A helical minibinder against a bacterial PIN domain nuclease

The surface that the binder covered on this bacterial PIN domain nuclease was mostly helical, a patch of aromatic and aliphatic side chains bordered by loops and charged residues. The starting binder was a helical miniprotein of 72 residues. Every structure and every effect on binding described here came from computation, and none was measured.

Target sequence: MGEVRYLLDTHTFLWWAFDSPELSKRARSLIADRGNQIFVSSASGWEICTKFRLGRLPDARLLVQDLAGWIQKAGLSELKIGLEHAQRAGLFEQPHRDPFDRMIAAQSLVEGMPVIGKDEALAAFGVRLVW

Starting binder sequence: SEADEILLMRLKLELEFDMTAYLRQGLGSAKSFLKMQYKAAKGVKSKKVRRAFRKYIKSKIKEAEADEAANQ

The two are predicted to dock like this:
Amino acid sequence: MGEVRYLLDTHTFLWWAFDSPELSKRARSLIADRGNQIFVSSASGWEICTKFRLGRLPDARLLVQDLAGWIQKAGLSELKIGLEHAQRAGLFEQPHRDPFDRMIAAQSLVEGMPVIGKDEALAAFGVRLVW
Amino acid sequence: SEADEILLMRLKLELEFDMTAYLRQGLGSAKSFLKMQYKAAKGVKSKKVRRAFRKYIKSKIKEAEADEAANQ
Repeated sequence: MGEVRYLLDTHTFLWWAFDSPELSKRARSLIADRGNQIFVSSASGWEICTKFRLGRLPDARLLVQDLAGWIQKAGLSELKIGLEHAQRAGLFEQPHRDPFDRMIAAQSLVEGMPVIGKDEALAAFGVRLVW
Repeated sequence: SEADEILLMRLKLELEFDMTAYLRQGLGSAKSFLKMQYKAAKGVKSKKVRRAFRKYIKSKIKEAEADEAANQ
């Protein structure tokens, strides 16, 4: 019997990590459920580190020092970017320009993983969102 | 102080990640984990940080109790 697999978008990961009231009860329950395998994309790692460097996420200091270690500590999994993900992300016809969102959407579609997130812009790519 | 802010942030972050691991390993409930952490937090050396962190844990225990009641 396989685990149900979910991909976090970057905002969901951050809201969970910092115990934000923005995180829905459903999202919190899904992340804590041992029956689910919860993935964090390498693209989210790139986004977080970029925004921290630019001064846009000062609270992420501890995360960026050892993002892989924090993900492992919680029992979550990294979803690495592969060429198929990159090809799909680059070929989307939709005009959405955020490369991080395009990558998350591509990985979700290629891997068949719903995204835990509320950003309806991802739904425009055909991603199944859960919130 | 800045050092106090960083320590409190670290403690809160560790709490969330450790709690998620605890739940995902099937070791117990959120409430049981948080009660253990409340007791362990007595060991935080800075009085200011200890008080703030224990208050934070108590608020999370209250949330966990409310969630259990809603699911009964």

The binder's first helix lay across target W16, A17, F18, L62, L63, W70 and A74 and reached the stretch from I31 to N36. Its third helix faced target D19, K25 and R28. Each round tested substitutions on the parent, the best design up to that point.

The first round made Y38→L in the binder's second helix, where the tyrosine had no steady contact with the target. In this variant, the binder's predicted hold on the target was stronger, and it became the parent. The leucine stayed clear of the target too, and binder M9 lost its contact with target D59. The contacts did not explain the gain.

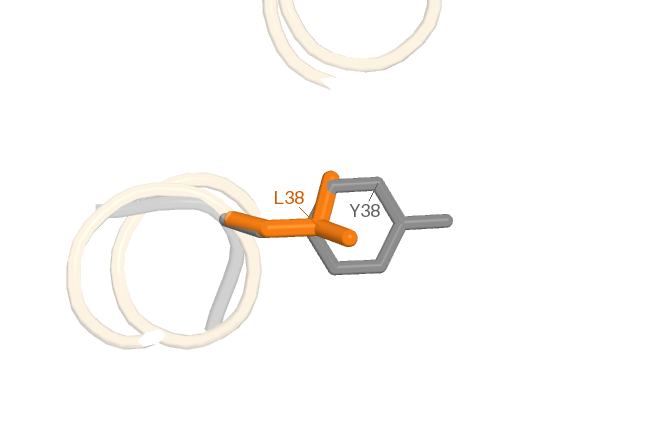
Y38→L, with the old side chain gray, the new one orange, and no target residue (blue in these close-ups) near enough to draw. These views use one predicted model apiece and draw its polar contacts as dashes; the description keeps to bonds found in a majority of the models.

Next came E16→Q + Y56→K. Binder E16 had formed a salt bridge with target R28 but sat close to the like charge of D19, to which binder Y56 was hydrogen-bonded. With the pair installed, the design was predicted to be a superior binder, and both were carried forward. Q16 hydrogen-bonded to the backbone of target W16 and lay against W16 and A17. K56 made a salt bridge with D19, and binder K60 settled against the same aspartate. Removing a negative charge near D19 and adding a positive one probably suited it, though the two contributions could not be separated.

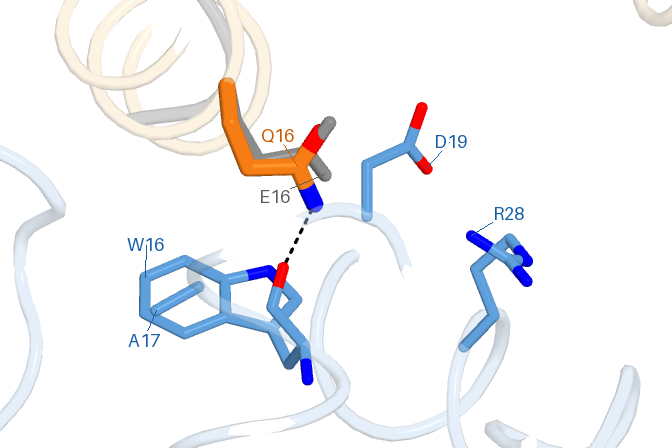
E16→Q beside target W16, A17, D19 and R28.

R24→F replaced an arginine that hydrogen-bonded to the backbone of target I31, D33, N36 and G75 and rested on A32 and L76. The thing to know about this substitution is that it greatly weakened the predicted interaction. The phenylalanine found no steady partner, and binder T20, L23 and K60 also lost contacts. An arginine can donate hydrogen bonds to several backbone carbonyls at once, which a phenyl ring cannot, so the helix had probably lost an anchor.

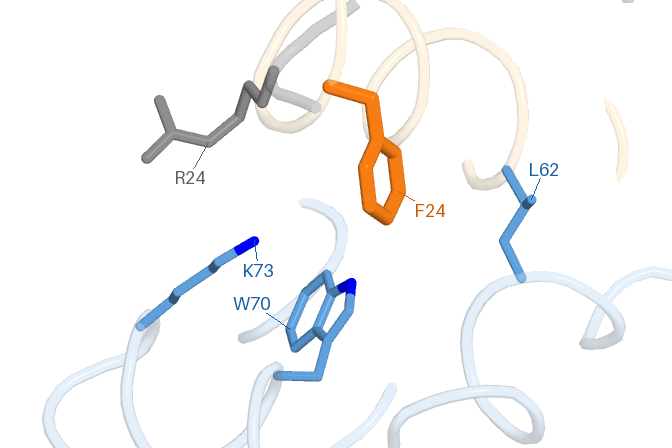
R24→F, with the old binder laid onto the new pose and target L62, W70 and K73 drawn.

A21→N altered a binder alanine that touched target A74. The modelled hold was about the same, and the parent stayed. Asparagine kept that contact and added none, suggesting room for a small polar group.

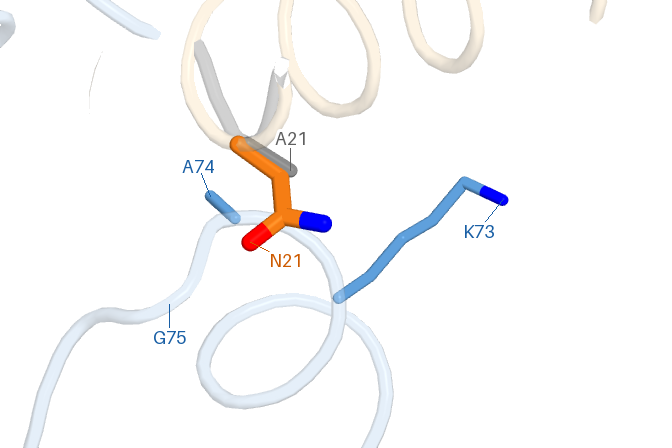
A21→N near target K73, A74 and G75.

D67→E lengthened an acid in the third helix that only grazed target K25. The result was computed to be a roughly equivalent binder and was not kept. The glutamate made no steady contact, so this peripheral pairing apparently mattered little.

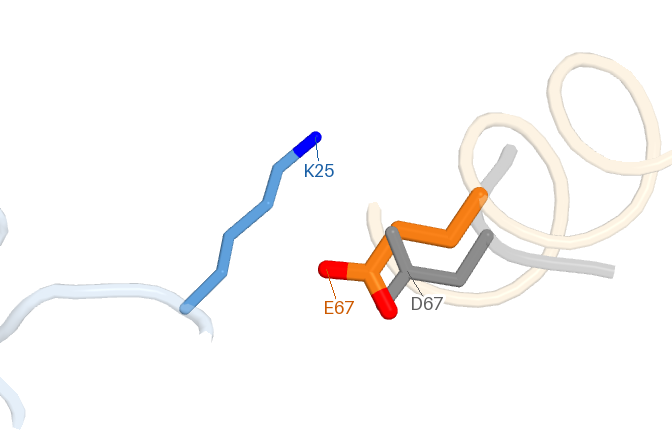
D67→E with target K25.

In T20→F + R24→E, the binder gave up a threonine that hydrogen-bonded to target W16 and packed against W16 and A74, along with the arginine bonded to the target's backbone. Together they sharply weakened the predicted interaction. F20 reached target W16, I31, I38, A74 and L76, but E24 merely brushed the stretch from I31 to N36. A carboxylate cannot donate hydrogen bonds to carbonyls, and the added packing apparently could not make up for the lost bonds. The effect of F20 alone remained unknown.

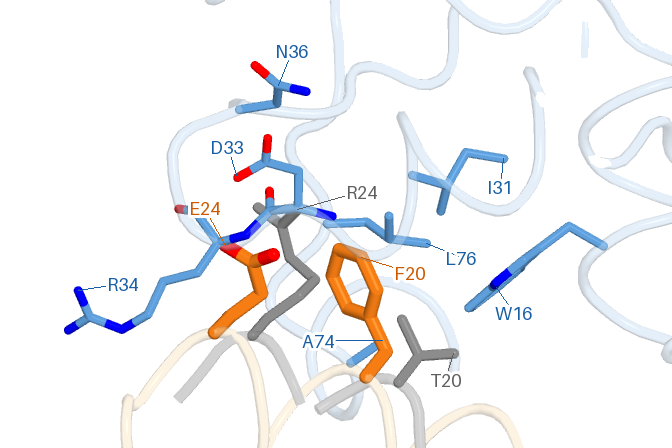
T20→F + R24→E among target W16, I31, D33, R34, N36, A74 and L76.

F17→E changed a binder ring that sat among target W16, A17, L63, W70, K73 and A74. This variant's hold was predicted to be far weaker. The glutamate still reached W70, K73 and A74 but let go of the rest. It probably left a hydrophobic hollow underfilled while placing a charge in it.

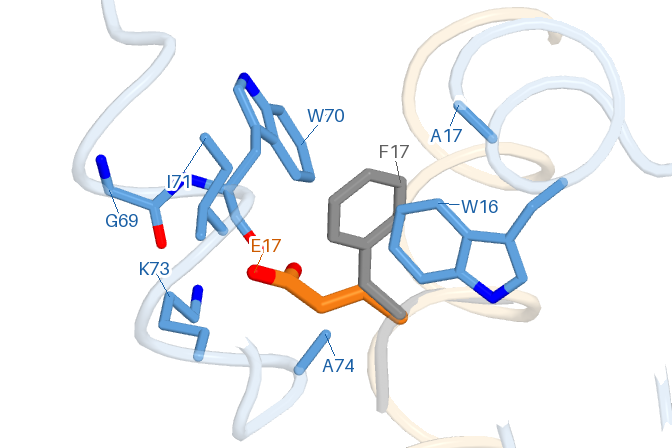
F17→E with target W16, A17, W70, K73 and A74.

F17→L + R24→H replaced both the ring in that hollow and the arginine at the target's backbone. The model made this a far inferior binder. L17 touched only target W16, W70 and A74, while H24 kept the backbone bond to I31 and leaned on R34. Binder L13 also came away from target F18 and L62. Both replacements were probably too short for their jobs, and either could have driven the loss.

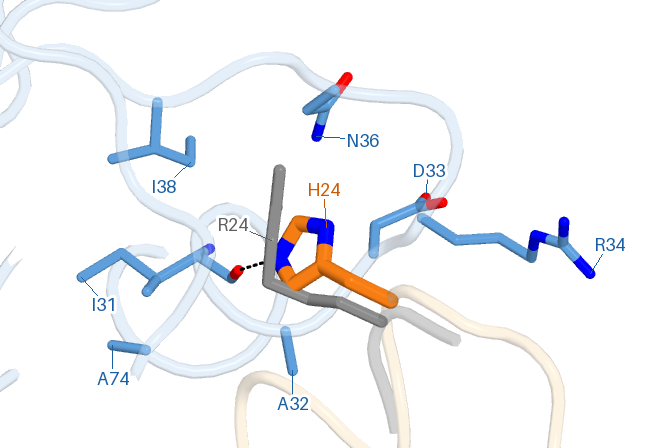
R24→H beside target I31, A32, D33, R34 and N36.

E14→M + G26→A involved a binder glutamate lying against target W70 and K73 and a loop glycine that just reached R34. The pair greatly weakened the computed interaction. No reliable pose emerged, so there were no new contacts to read. Losing an acid beside K73 or restricting the loop's backbone might each have been responsible.

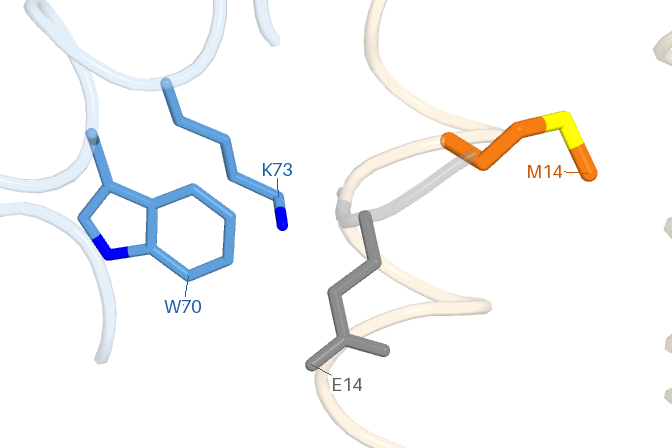
E14→M, with the variant laid onto the earlier design's pose beside target W70 and K73.

R24→N put a short amide in place of the arginine bonded to target I31, D33, N36 and G75. The predicted hold was much weaker, and the binder could not be placed with confidence. Asparagine can donate hydrogen bonds, so the position seemed to need arginine's reach and spread of donors beyond polarity alone.

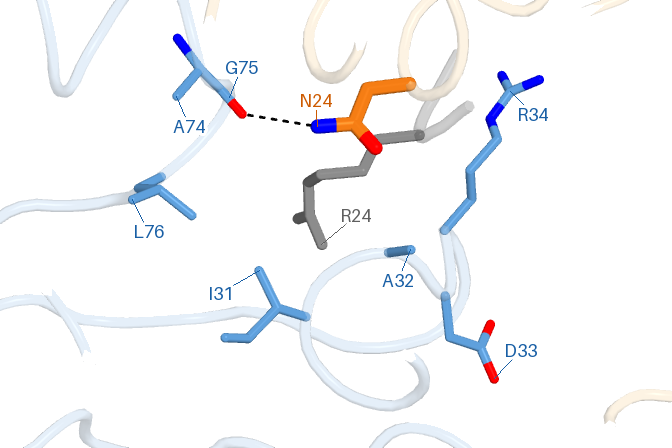
R24→N with target I31, A32, D33, R34, G75 and L76.

A21→D returned to the alanine against target A74. With it installed, the design was expected to bind about as well as the parent, which was retained. Aspartate, like asparagine, simply kept the A74 contact, so even a charge seemed tolerable here.

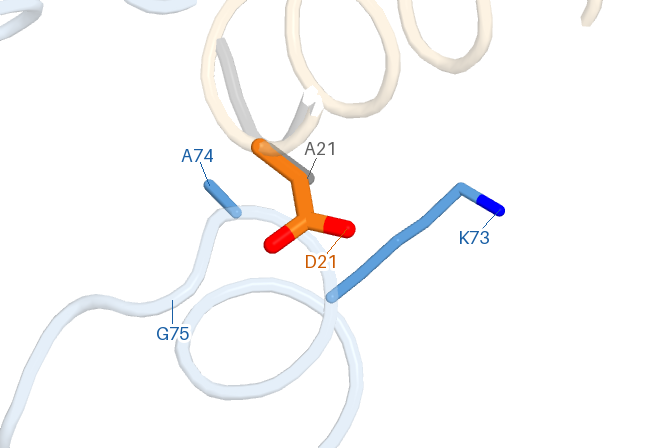
A21→D near target K73, A74 and G75.

F17→Y + D18→A added a hydroxyl to the binder's ring in the hydrophobic hollow and removed the aspartate paired with target K73. The predicted interaction weakened greatly. Y17 kept target W16, A17, W70 and A74 but lost L63 and K73, and A18 had no steady contact. A poorly accommodated hydroxyl, the missing salt bridge, or both could account for it.

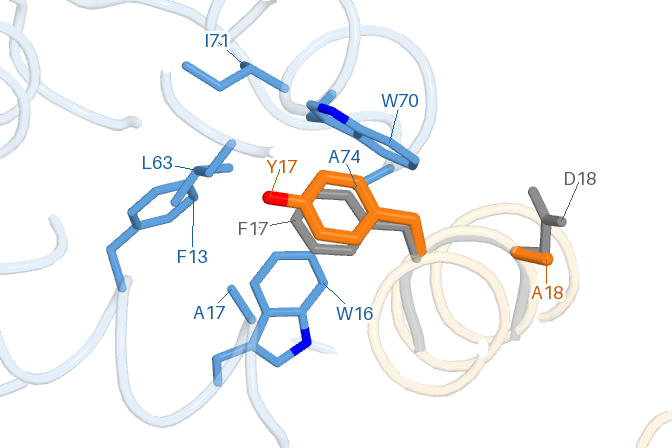
F17→Y + D18→A with target F13, W16, A17, L63, W70, I71 and A74.

L23→F enlarged a binder leucine resting on target A32. The modelled hold was weaker, though less drastically. The ring still touched only A32, and binder R24 picked up a contact with target R34. The extra bulk found nothing new to cover, but the contacts did not clearly explain the loss.

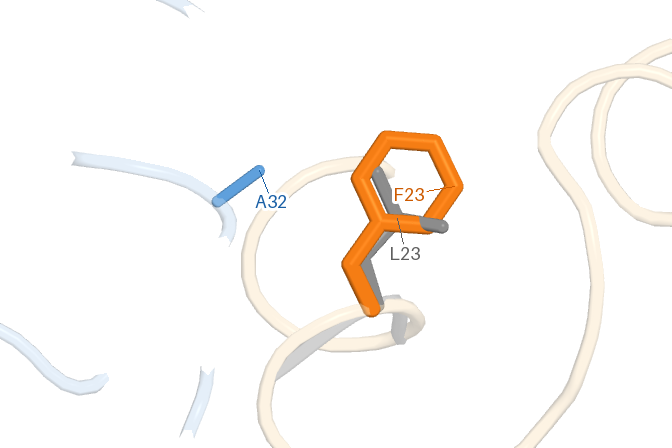
L23→F against target A32.

Q16→R + A21→I changed the binder glutamine on target W16 and A17 and the alanine on A74. This was predicted to be a far poorer binder. R16 kept the glutamine's contacts and gained a salt bridge with target D19, but came close to the like charge of R28. I21 still touched A74, while binder T20 lost its hydrogen bond to target W16. Repulsion or the branched isoleucine may have nudged the helix.

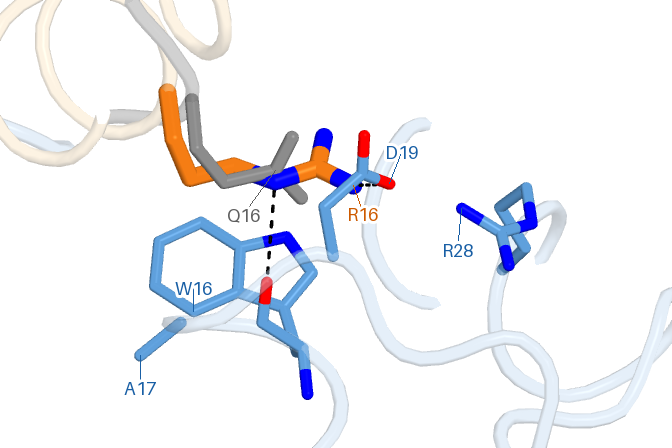
Q16→R among target W16, A17, D19 and R28.

M9→K + Q16→R combined that change to the glutamine with replacement of a binder methionine lying on target L62. The combination weakened the computed interaction. K9 traded L62 for a salt bridge with target D59, and R16 again paired with D19, this time with no close approach to R28. New salt bridges evidently did not guarantee a gain. Binder K56 and K60 may already have satisfied D19, although R16 was never tested alone.

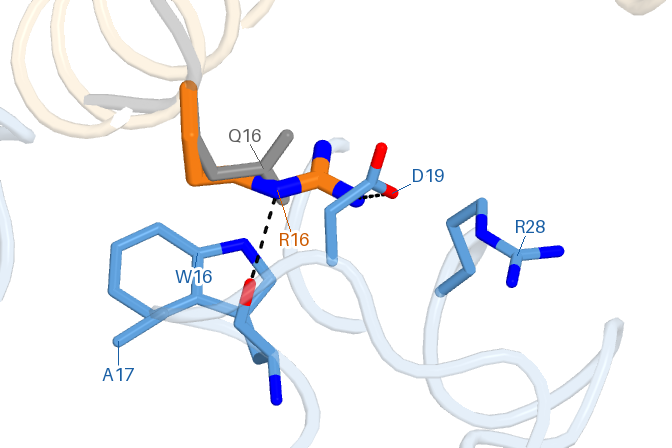
Q16→R with target W16, A17, D19 and R28.

R24→M + Q25→Y replaced the backbone-bonded arginine and a neighbouring binder glutamine that skimmed target R34. The predicted hold was far weaker. M24 touched only target A32, Y25 brushed R34 and G75, and binder T20 slipped off A74. Methionine offered length without hydrogen-bond donors, consistent with the other losses at this position.

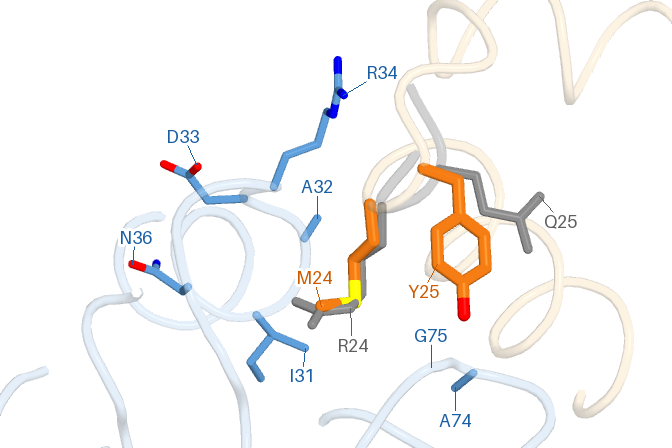
R24→M + Q25→Y with target I31, A32, D33, R34, N36, A74 and G75.

The best design overall carried E16→Q + Y38→L + Y56→K. It was predicted to bind far better than the starting design, with a confidently modelled interface.

Final binder sequence: SEADEILLMRLKLELQFDMTAYLRQGLGSAKSFLKMQLKAAKGVKSKKVRRAFRKKIKSKIKEAEADEAANQ

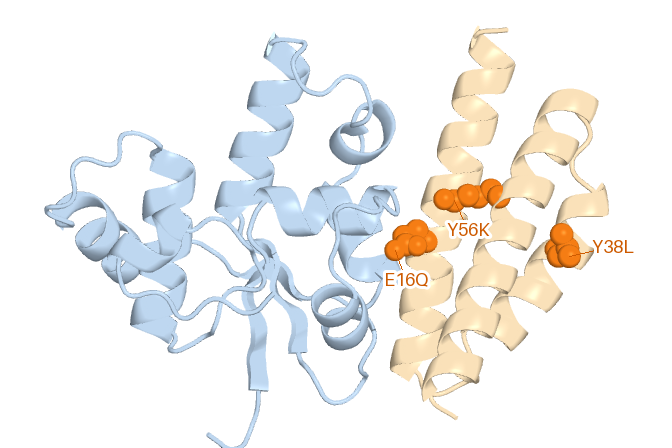
The final complex, with the target pale blue, the binder pale orange and the side chains that differ from the start as orange spheres.

The predictions favored a binder with two anchors on its first helix: phenylalanine at 17, in the hollow formed by target W16, A17, L63, W70 and A74, and arginine at 24, bonded to the backbone of target I31, D33, N36 and G75. Every variant that changed either fared far worse, including single substitutions at each. Around them, the best design retained binder M9 and L13 on the hydrophobic patch, T20 bonded to target W16, and E14 and D18 beside K73, though none was tested alone. Near target D19, the predictions favored neutral glutamine at binder 16 together with lysine at 56. They preferred leucine to an aromatic ring at 23 and, away from the interface, at 38, while 21 tolerated small polar residues and 67 either acid. They argued against a charge in the hollow, the combinations with arginine at 16, and above all giving up the backbone hydrogen bonds of binder R24.